Target, a NUDIX hydrolase from an Alphaproteobacteria bacterium: MTTSIAIHTAASSGLSIKDYADRIGMLLFAESHKGLFIFTEHVEQVDANEEKRRWKLPQGMLDKPSDKPGHDARSLMRTRFNMDAQEFGIWEVRMTPLQDSLPETQIERKRFRNTLTTWVSAHYYGRIDSWVTFPRRCKWVHVDDILNECQAFKVANYAEVLKLLDERRSTLSTTN

Starting design, a 73-residue minibinder: MEEVERKIRELAEKFGVKVDIEALPGKKLRVILPESFAGLSDEEKVKMRAGIENLAYDNDVMVELLDEAAAAQ

The predicted pose of the binder on its target:
Amino acid sequence: MTTSIAIHTAASSGLSIKDYADRIGMLLFAESHKGLFIFTEHVEQVDANEEKRRWKLPQGMLDKPSDKPGHDARSLMRTRFNMDAQEFGIWEVRMTPLQDSLPETQIERKRFRNTLTTWVSAHYYGRIDSWVTFPRRCKWVHVDDILNECQAFKVANYAEVLKLLDERRSTLSTTN
Amino acid sequence: MEEVERKIRELAEKFGVKVDIEALPGKKLRVILPESFAGLSDEEKVKMRAGIENLAYDNDVMVELLDEAAAAQ
Repeated sequence: MTTSIAIHTAASSGLSIKDYADRIGMLLFAESHKGLFIFTEHVEQVDANEEKRRWKLPQGMLDKPSDKPGHDARSLMRTRFNMDAQEFGIWEVRMTPLQDSLPETQIERKRFRNTLTTWVSAHYYGRIDSWVTFPRRCKWVHVDDILNECQAFKVANYAEVLKLLDERRSTLSTTN
Repeated sequence: MEEVERKIRELAEKFGVKVDIEALPGKKLRVILPESFAGLSDEEKVKMRAGIENLAYDNDVMVELLDEAAAAQ
């Protein structure tokens, strides 16, 4: 039966637009005397009304849903940011990928409607007050500012991703 | 779980540190970092902490790292 393919084709004006693209994403956090900070990367192109919402969590495209999330996350950080995997420890993988729906302005350019991102959390133990070893298009953003500094369409999913910090911390404290 | 504990101790021994490990319910380990850990360089501390967490993750074990003073609470 080819019903799902026919529905997709009819909705995409005759061009092949995929329903989903698979990705790996990283919630890389660090502690400092000023609280928790999240590693972000600069978004090159944003809508004019989102000039102050130019930051995103690291993410990368995959050929298929991740079956080795830790490996994919380490590879993402190495290849995209030249970040050594010995500088962070992986905490947790959200086994259920999160769906993001792309704005209409992006669907035609990107050729997919949605992303399914496997999220990995990790604790960075290196120095965050010196980012000389990182590309200049990155910064550490205080956890309380993430939802105000990210692209608007990502807010709901980033709120879900941030819960990875709460769940692990809560689980560990209940064992006392 | 014993294999993961042994691997963590072997990793710590490479830095000259003997950790205490407490097994907790639900595939969880509490690793106590002794006073000798504080004597390591910043780079060694980074590698050891990250290494223990990565080793636990790779073996599907949760880990909590505590300094010896915090564990005494």

The site spans the target's strand residues Phe88 to Val93, nearby Arg74 and Tyr125, and a patch around Arg168 and Thr171. The binder's third helix lies against the strand region, while its second and third strands face the patch. All structures and outcomes here are computed predictions, with no affinity measurements behind them. Each trial makes a change to the template, the best design so far, and is compared with it.

Trial 1, p.Asn54Gly, replaces a binder helix residue that hydrogen-bonds to the target's Arg74 and the backbone of Phe88 and Ile90, and rests against Gly89. The variant ranks far worse. It has no reliable docked position, probably because glycine supplies no side-chain hydrogen bonds and also loosens helices.

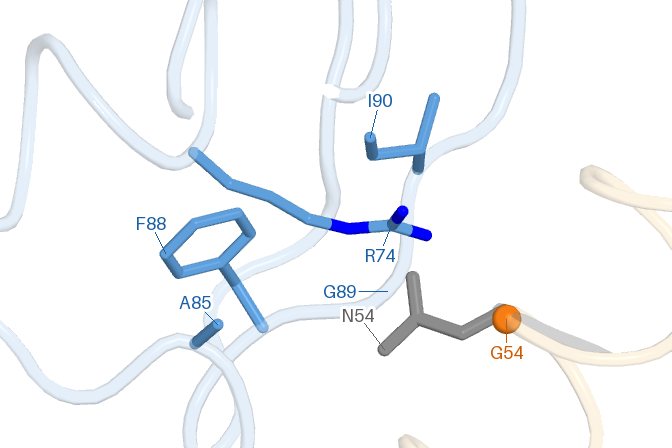
p.Asn54Gly overlaid on the template's pose near Arg74, Phe88 and Ile90, with the old side chain gray, the new one orange and target residues blue. In every panel, a dashed line is a polar contact in that particular model; the text follows the consensus of the predictions, so the two can differ.

Trial 2, p.Ala50Ser, adds a hydroxyl to a helix residue that sits against the target's Phe88. The change is predicted to be harmful. Placement becomes uncertain, perhaps because a polar group is poorly accommodated in this close contact.

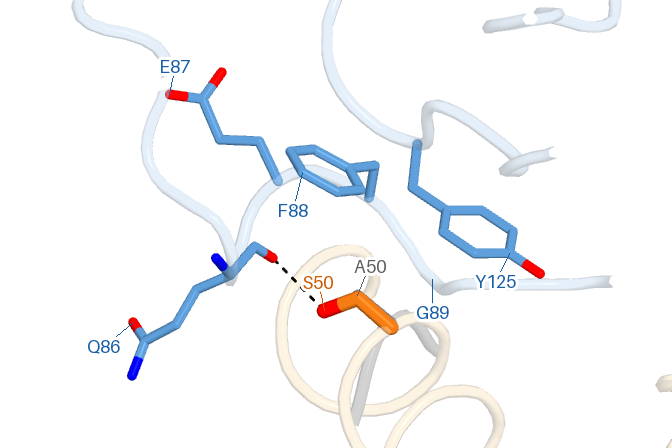
p.Ala50Ser beside target Phe88 and Tyr125.

Trial 3, p.Ala50Val, puts a larger hydrophobic group at the same Phe88 contact. It is expected to reduce affinity greatly. Docking is again unresolved, and the two substitutions together suggest room for little more than a methyl group.

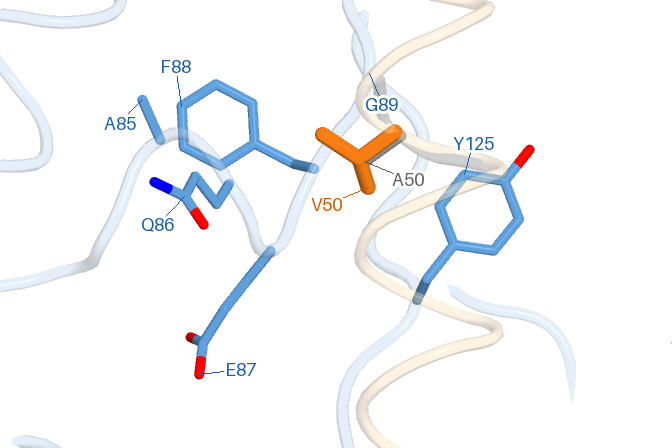
p.Ala50Val overlaid on the template's pose near target Phe88 and Tyr125.

In trial 4, p.Asn54Ile exchanges the amide that bonds to the target's Arg74 and backbone for a hydrocarbon of similar size. The result is far inferior by the score. No dependable complex emerges, plausibly because isoleucine would cover polar groups without satisfying them.

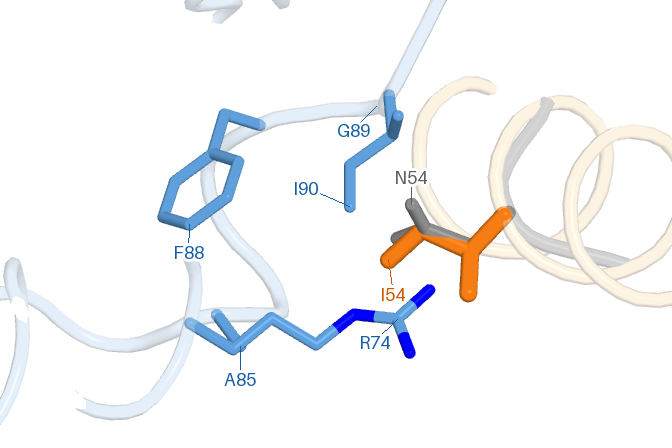
p.Asn54Ile overlaid on the template's pose near target Arg74, Phe88 and Ile90.

Trial 5, p.Arg30Leu, alters a residue on the binder's second strand that hydrogen-bonds to the target's terminal Asn176. This design ranks worse. Leu30 makes no lasting target contact, and binder Lys28 loses Thr171 and Thr175, while Asn54 no longer rests on Gly89. The long polar side chain may help hold the target's tail in this template.

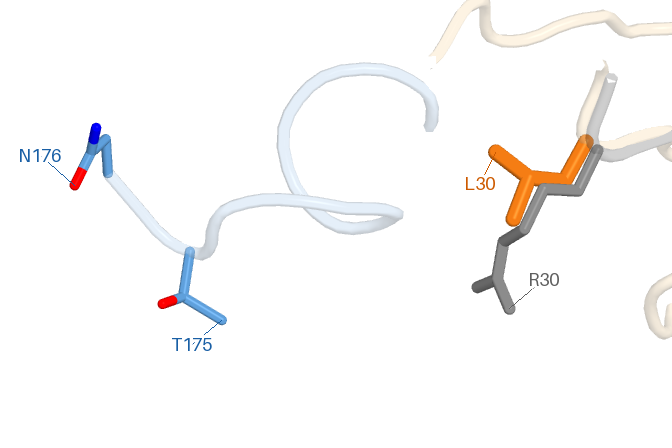
p.Arg30Leu with target Thr175 and Asn176.

Trial 6, p.Asp58Tyr, places an aromatic ring where the binder's helix forms a salt bridge with the target's Arg74. The prediction is that this is very harmful. The binder cannot be placed with confidence, which may reflect both lost charge and added bulk.

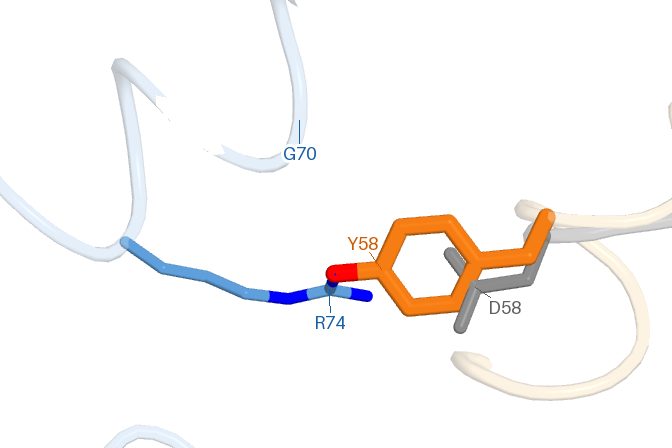
p.Asp58Tyr overlaid on the template's pose near target Gly70 and Arg74.

Trial 7, p.Asp58Asn, keeps the shape of that salt-bridging residue but removes its charge. A large reduction in affinity is expected. Docking is uncertain even without extra bulk, which points to the negative charge as what Arg74 needs.

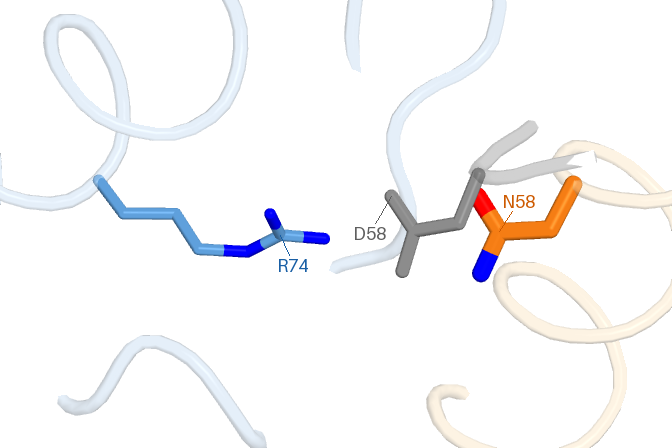
p.Asp58Asn next to target Arg74.

Trial 8, p.Leu65Thr, changes a residue on the binder's third strand that only grazes the target's Tyr125. By the score, the variant is much inferior. It has no settled binding position. So faint a contact does not explain this, though leucine may support the binder's own fold.

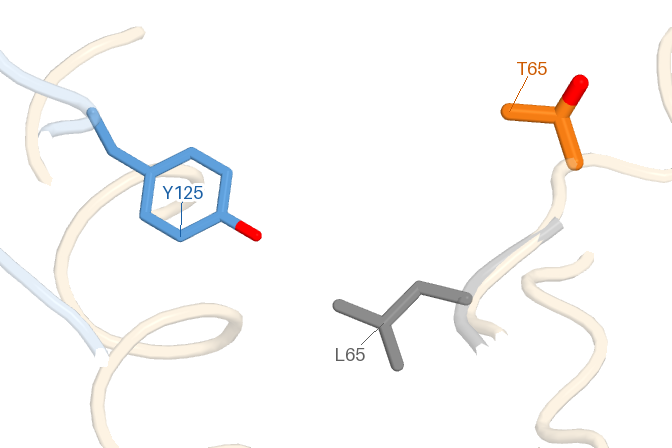
p.Leu65Thr overlaid on the template's pose near target Tyr125.

In trial 9, p.Arg49Leu shortens and neutralizes a helix side chain lying against the target's Tyr125. The change is predicted to be harmful. The complex is poorly defined, possibly because leucine lacks arginine's reach and its ability to pair a positive charge with an aromatic ring.

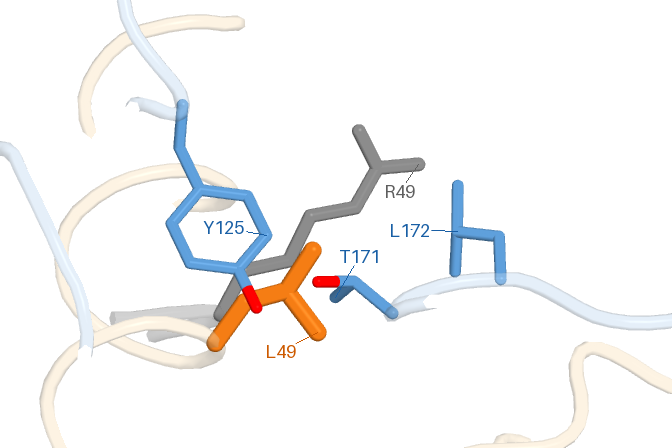
p.Arg49Leu with target Tyr125, Thr171 and Leu172.

Trial 10, p.Val63Leu, alters a strand residue whose backbone hydrogen-bonds to the target's Arg168. It ranks far worse, with no trustworthy docked model. Leucine has the same backbone groups, so the effect is probably indirect: valine favors strands and may hold this segment in position.

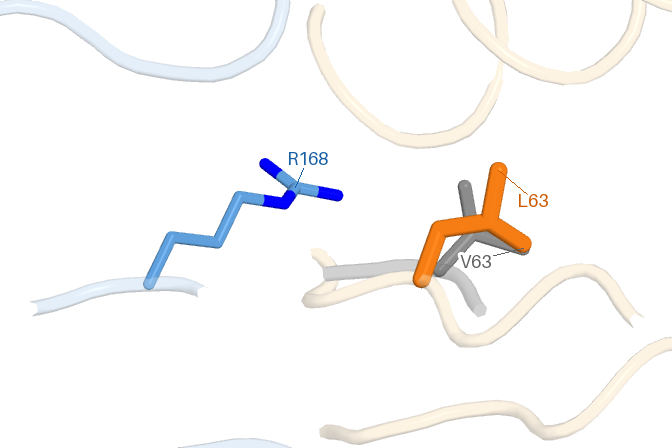
p.Val63Leu overlaid on the template's pose near target Arg168.

Trial 11, p.Asn54Gln, lengthens by one carbon the side chain that bonds to the target's Arg74, Phe88 and Ile90. Affinity is expected to fall sharply. Placement is uncertain although the amide remains, suggesting that these hydrogen bonds depend on asparagine's exact reach.

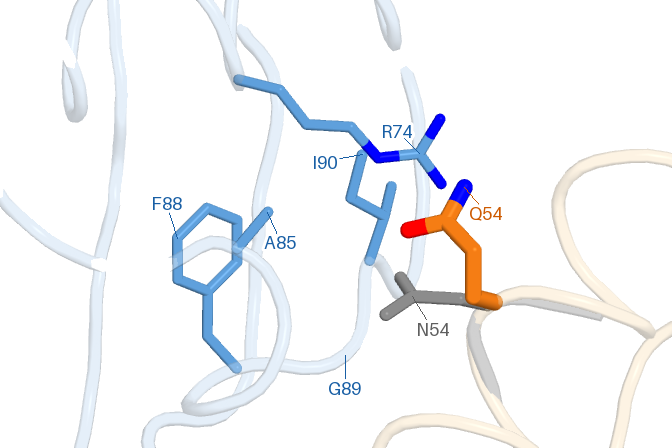
p.Asn54Gln overlaid on the template's pose near target Arg74, Phe88 and Ile90.

Trial 12, p.Tyr57Phe, removes the hydroxyl from a helix residue nestled against the target's Gly70, Ile90 and Val93. The variant is superior by the score and becomes the template. Phe57 keeps those contacts and adds Glu92. Elsewhere, binder Glu64 meets Thr171, while Lys28 and Arg30 release their contacts with the target's tail. The hydroxyl had no evident hydrogen-bond partner on the target, so a plain ring probably suits this largely nonpolar surface better.

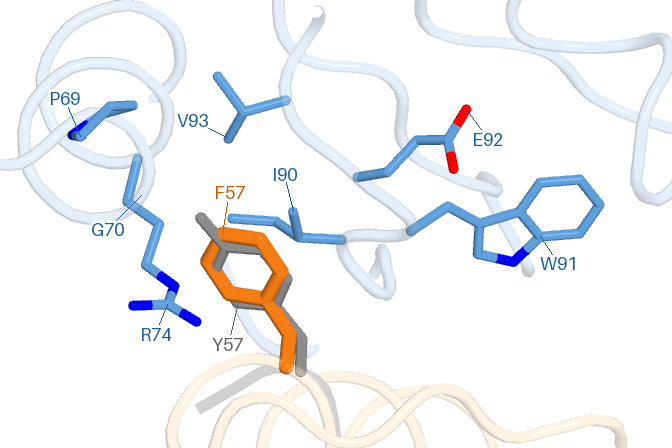
p.Tyr57Phe among target Gly70, Ile90, Glu92 and Val93.

Trial 13, p.Asp58Glu, extends the acid paired with the target's Arg74. It ranks worse than the new template. The salt bridge survives, and binder Val46 and Glu53 gain packing against Gly126 and Trp91, respectively, but Glu64 loses Thr171. Charge appears to preserve docking, while the shorter aspartate may give the better geometry.

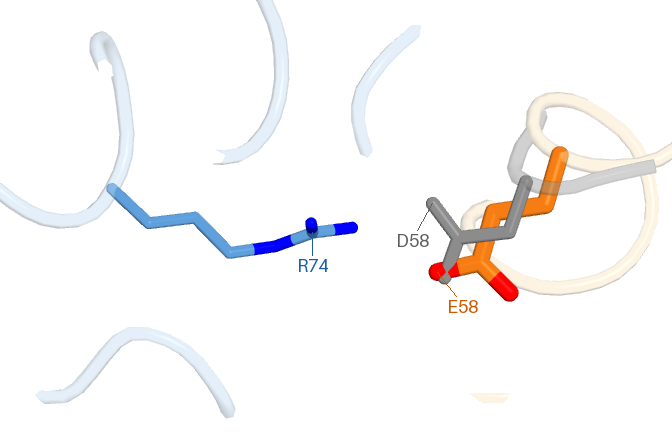
p.Asp58Glu facing target Arg74.

Trial 14, p.Glu53Lys, reverses the charge of a helix residue that hydrogen-bonds to the target's Trp91 and Tyr125 and lies against Gly89 and Tyr125. This is expected to reduce affinity. Lys53 touches Gly89 and Trp91 but makes neither hydrogen bond, the likely cost of losing an acceptor. Binder Ala50 gains Gln86 and Tyr125, whereas Phe57 loses Glu92 and Glu64 loses Thr171.

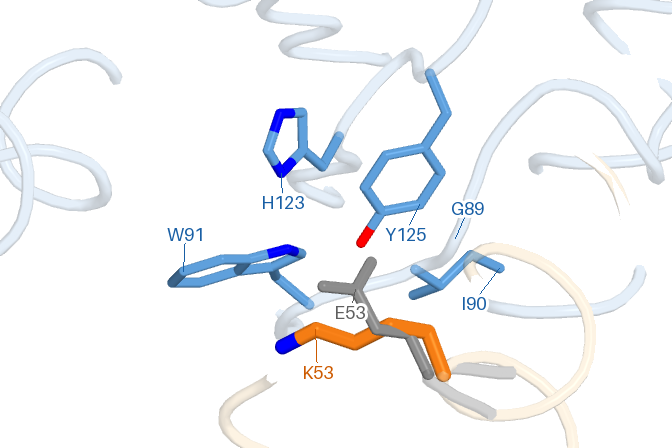
p.Glu53Lys near target Gly89, Trp91 and Tyr125.

In trial 15, p.Glu64Tyr replaces an acid on the binder's third strand that rests against the target's Thr171. The change is predicted to be very helpful and is carried forward with Phe57. Tyr64 hydrogen-bonds to Glu167 and lies across Glu167, Arg168 and Thr171. Binder Met62 also gains Glu167, Leu66 gains Thr171, and Ala50 gains Tyr125. The ring probably covers the patch more fully while removing a negative charge near Glu167.

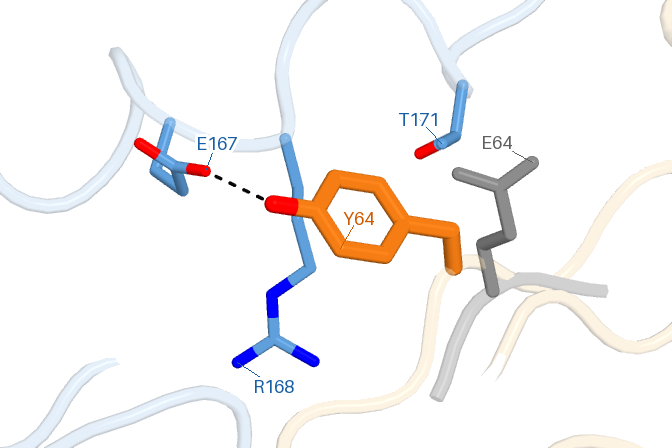
p.Glu64Tyr against target Glu167, Arg168 and Thr171.

Trial 16, p.Asn54Trp, introduces a large ring system at the position bonded to the target's Arg74 and backbone. The design is far inferior by the score. As with glycine, isoleucine and glutamine, no reliable complex forms, consistent with a site that needs a short, precisely placed amide.

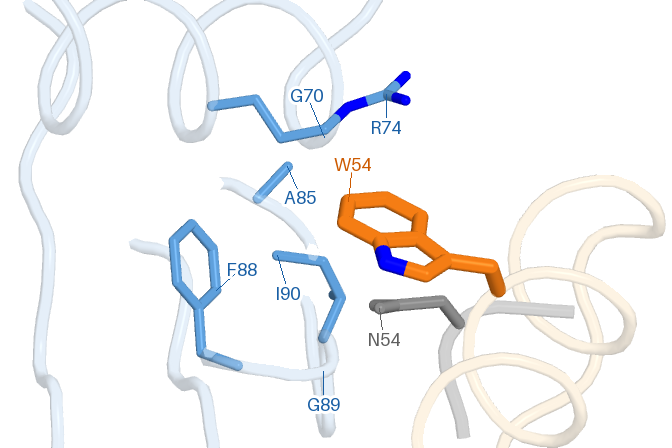
p.Asn54Trp overview with target Arg74, Phe88, Gly89 and Ile90.

Trial 17, p.Tyr64His, puts a smaller ring in place of the tyrosine that bonds to the target's Glu167 and covers Arg168 and Thr171. It ranks much worse. His64 touches only Thr171. Binder Lys28 loses a salt bridge to Glu167, Met62 loses the same partner, and Asn54 loses its Gly89 contact. Histidine seems too short to span the patch.

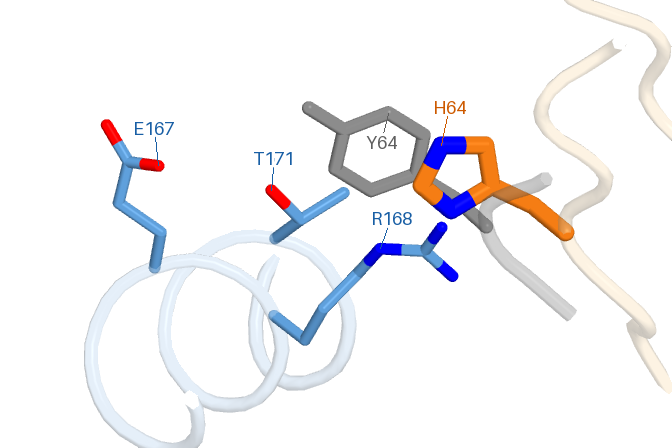
p.Tyr64His near target Glu167, Arg168 and Thr171.

Trial 18, p.Phe57Ile, substitutes a branched aliphatic group for the ring contacting the target's Gly70, Ile90, Glu92 and Val93. The predicted harm is large. Ile57 keeps all but Gly70, yet the binder shifts. Its Asn54 gains a hydrogen bond to the Ala85 backbone, but Lys28 loses its salt bridge, Ala50 leaves Phe88, and Glu53 stops packing against Tyr125. A flat ring reaching Gly70 probably helps seat the whole helix.

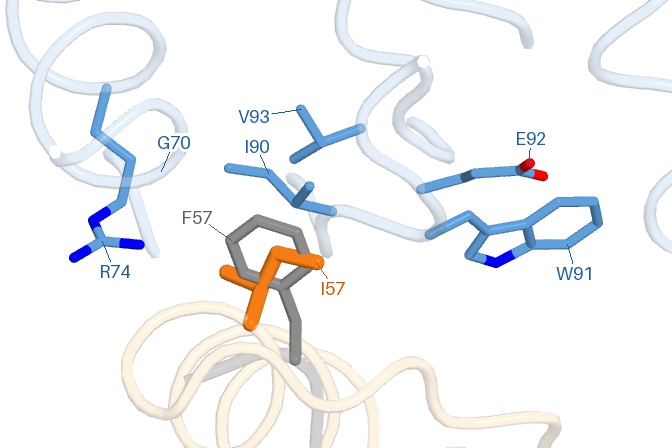
p.Phe57Ile among target Gly70, Ile90, Glu92 and Val93.

The best design overall is p.Tyr57Phe/p.Glu64Tyr, which ranks far better than the start and has a confidently predicted interface: MEEVERKIRELAEKFGVKVDIEALPGKKLRVILPESFAGLSDEEKVKMRAGIENLAFDNDVMVYLLDEAAAAQ

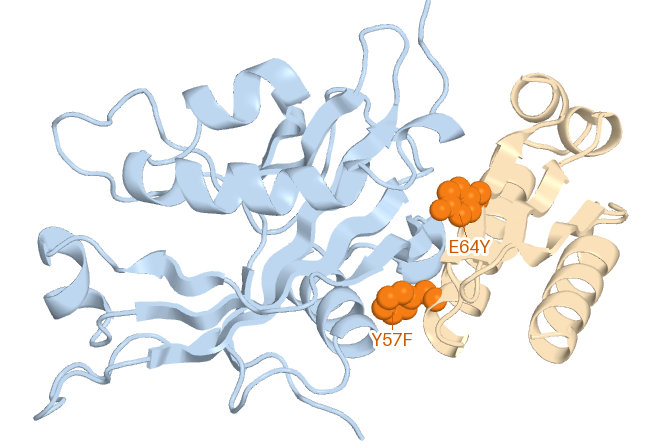
The final complex, with the target pale blue, the binder pale orange and side chains that differ from the start as orange spheres.

The predictions favor a binder with a closely fitted polar center on its helix. That means Asn54 for the target's Arg74 and the Phe88 and Ile90 backbone, Asp58 for the charge of Arg74, and Glu53 for hydrogen bonds to Trp91 and Tyr125. Around these, they favor a small Ala50 against Phe88, a long Arg49 beside Tyr125, and an aromatic Phe57 without a hydroxyl over Gly70, Ile90 and Val93. On the binder's strand, Tyr64 supplies both a broad ring and a hydrogen bond for the target's Glu167, Arg168 and Thr171 patch, with binder Val63 and Leu65 best retained beside it.

The changes to avoid, by these predictions, are resizing Asn54 or removing its amide, neutralizing or lengthening Asp58, reversing the charge of Glu53, enlarging Ala50, and shrinking the rings at binder positions 57 and 64. Leucine is also disfavored in place of Arg49 or Arg30, although Arg30 was tested only in the starting design and its target contact is absent from the final one.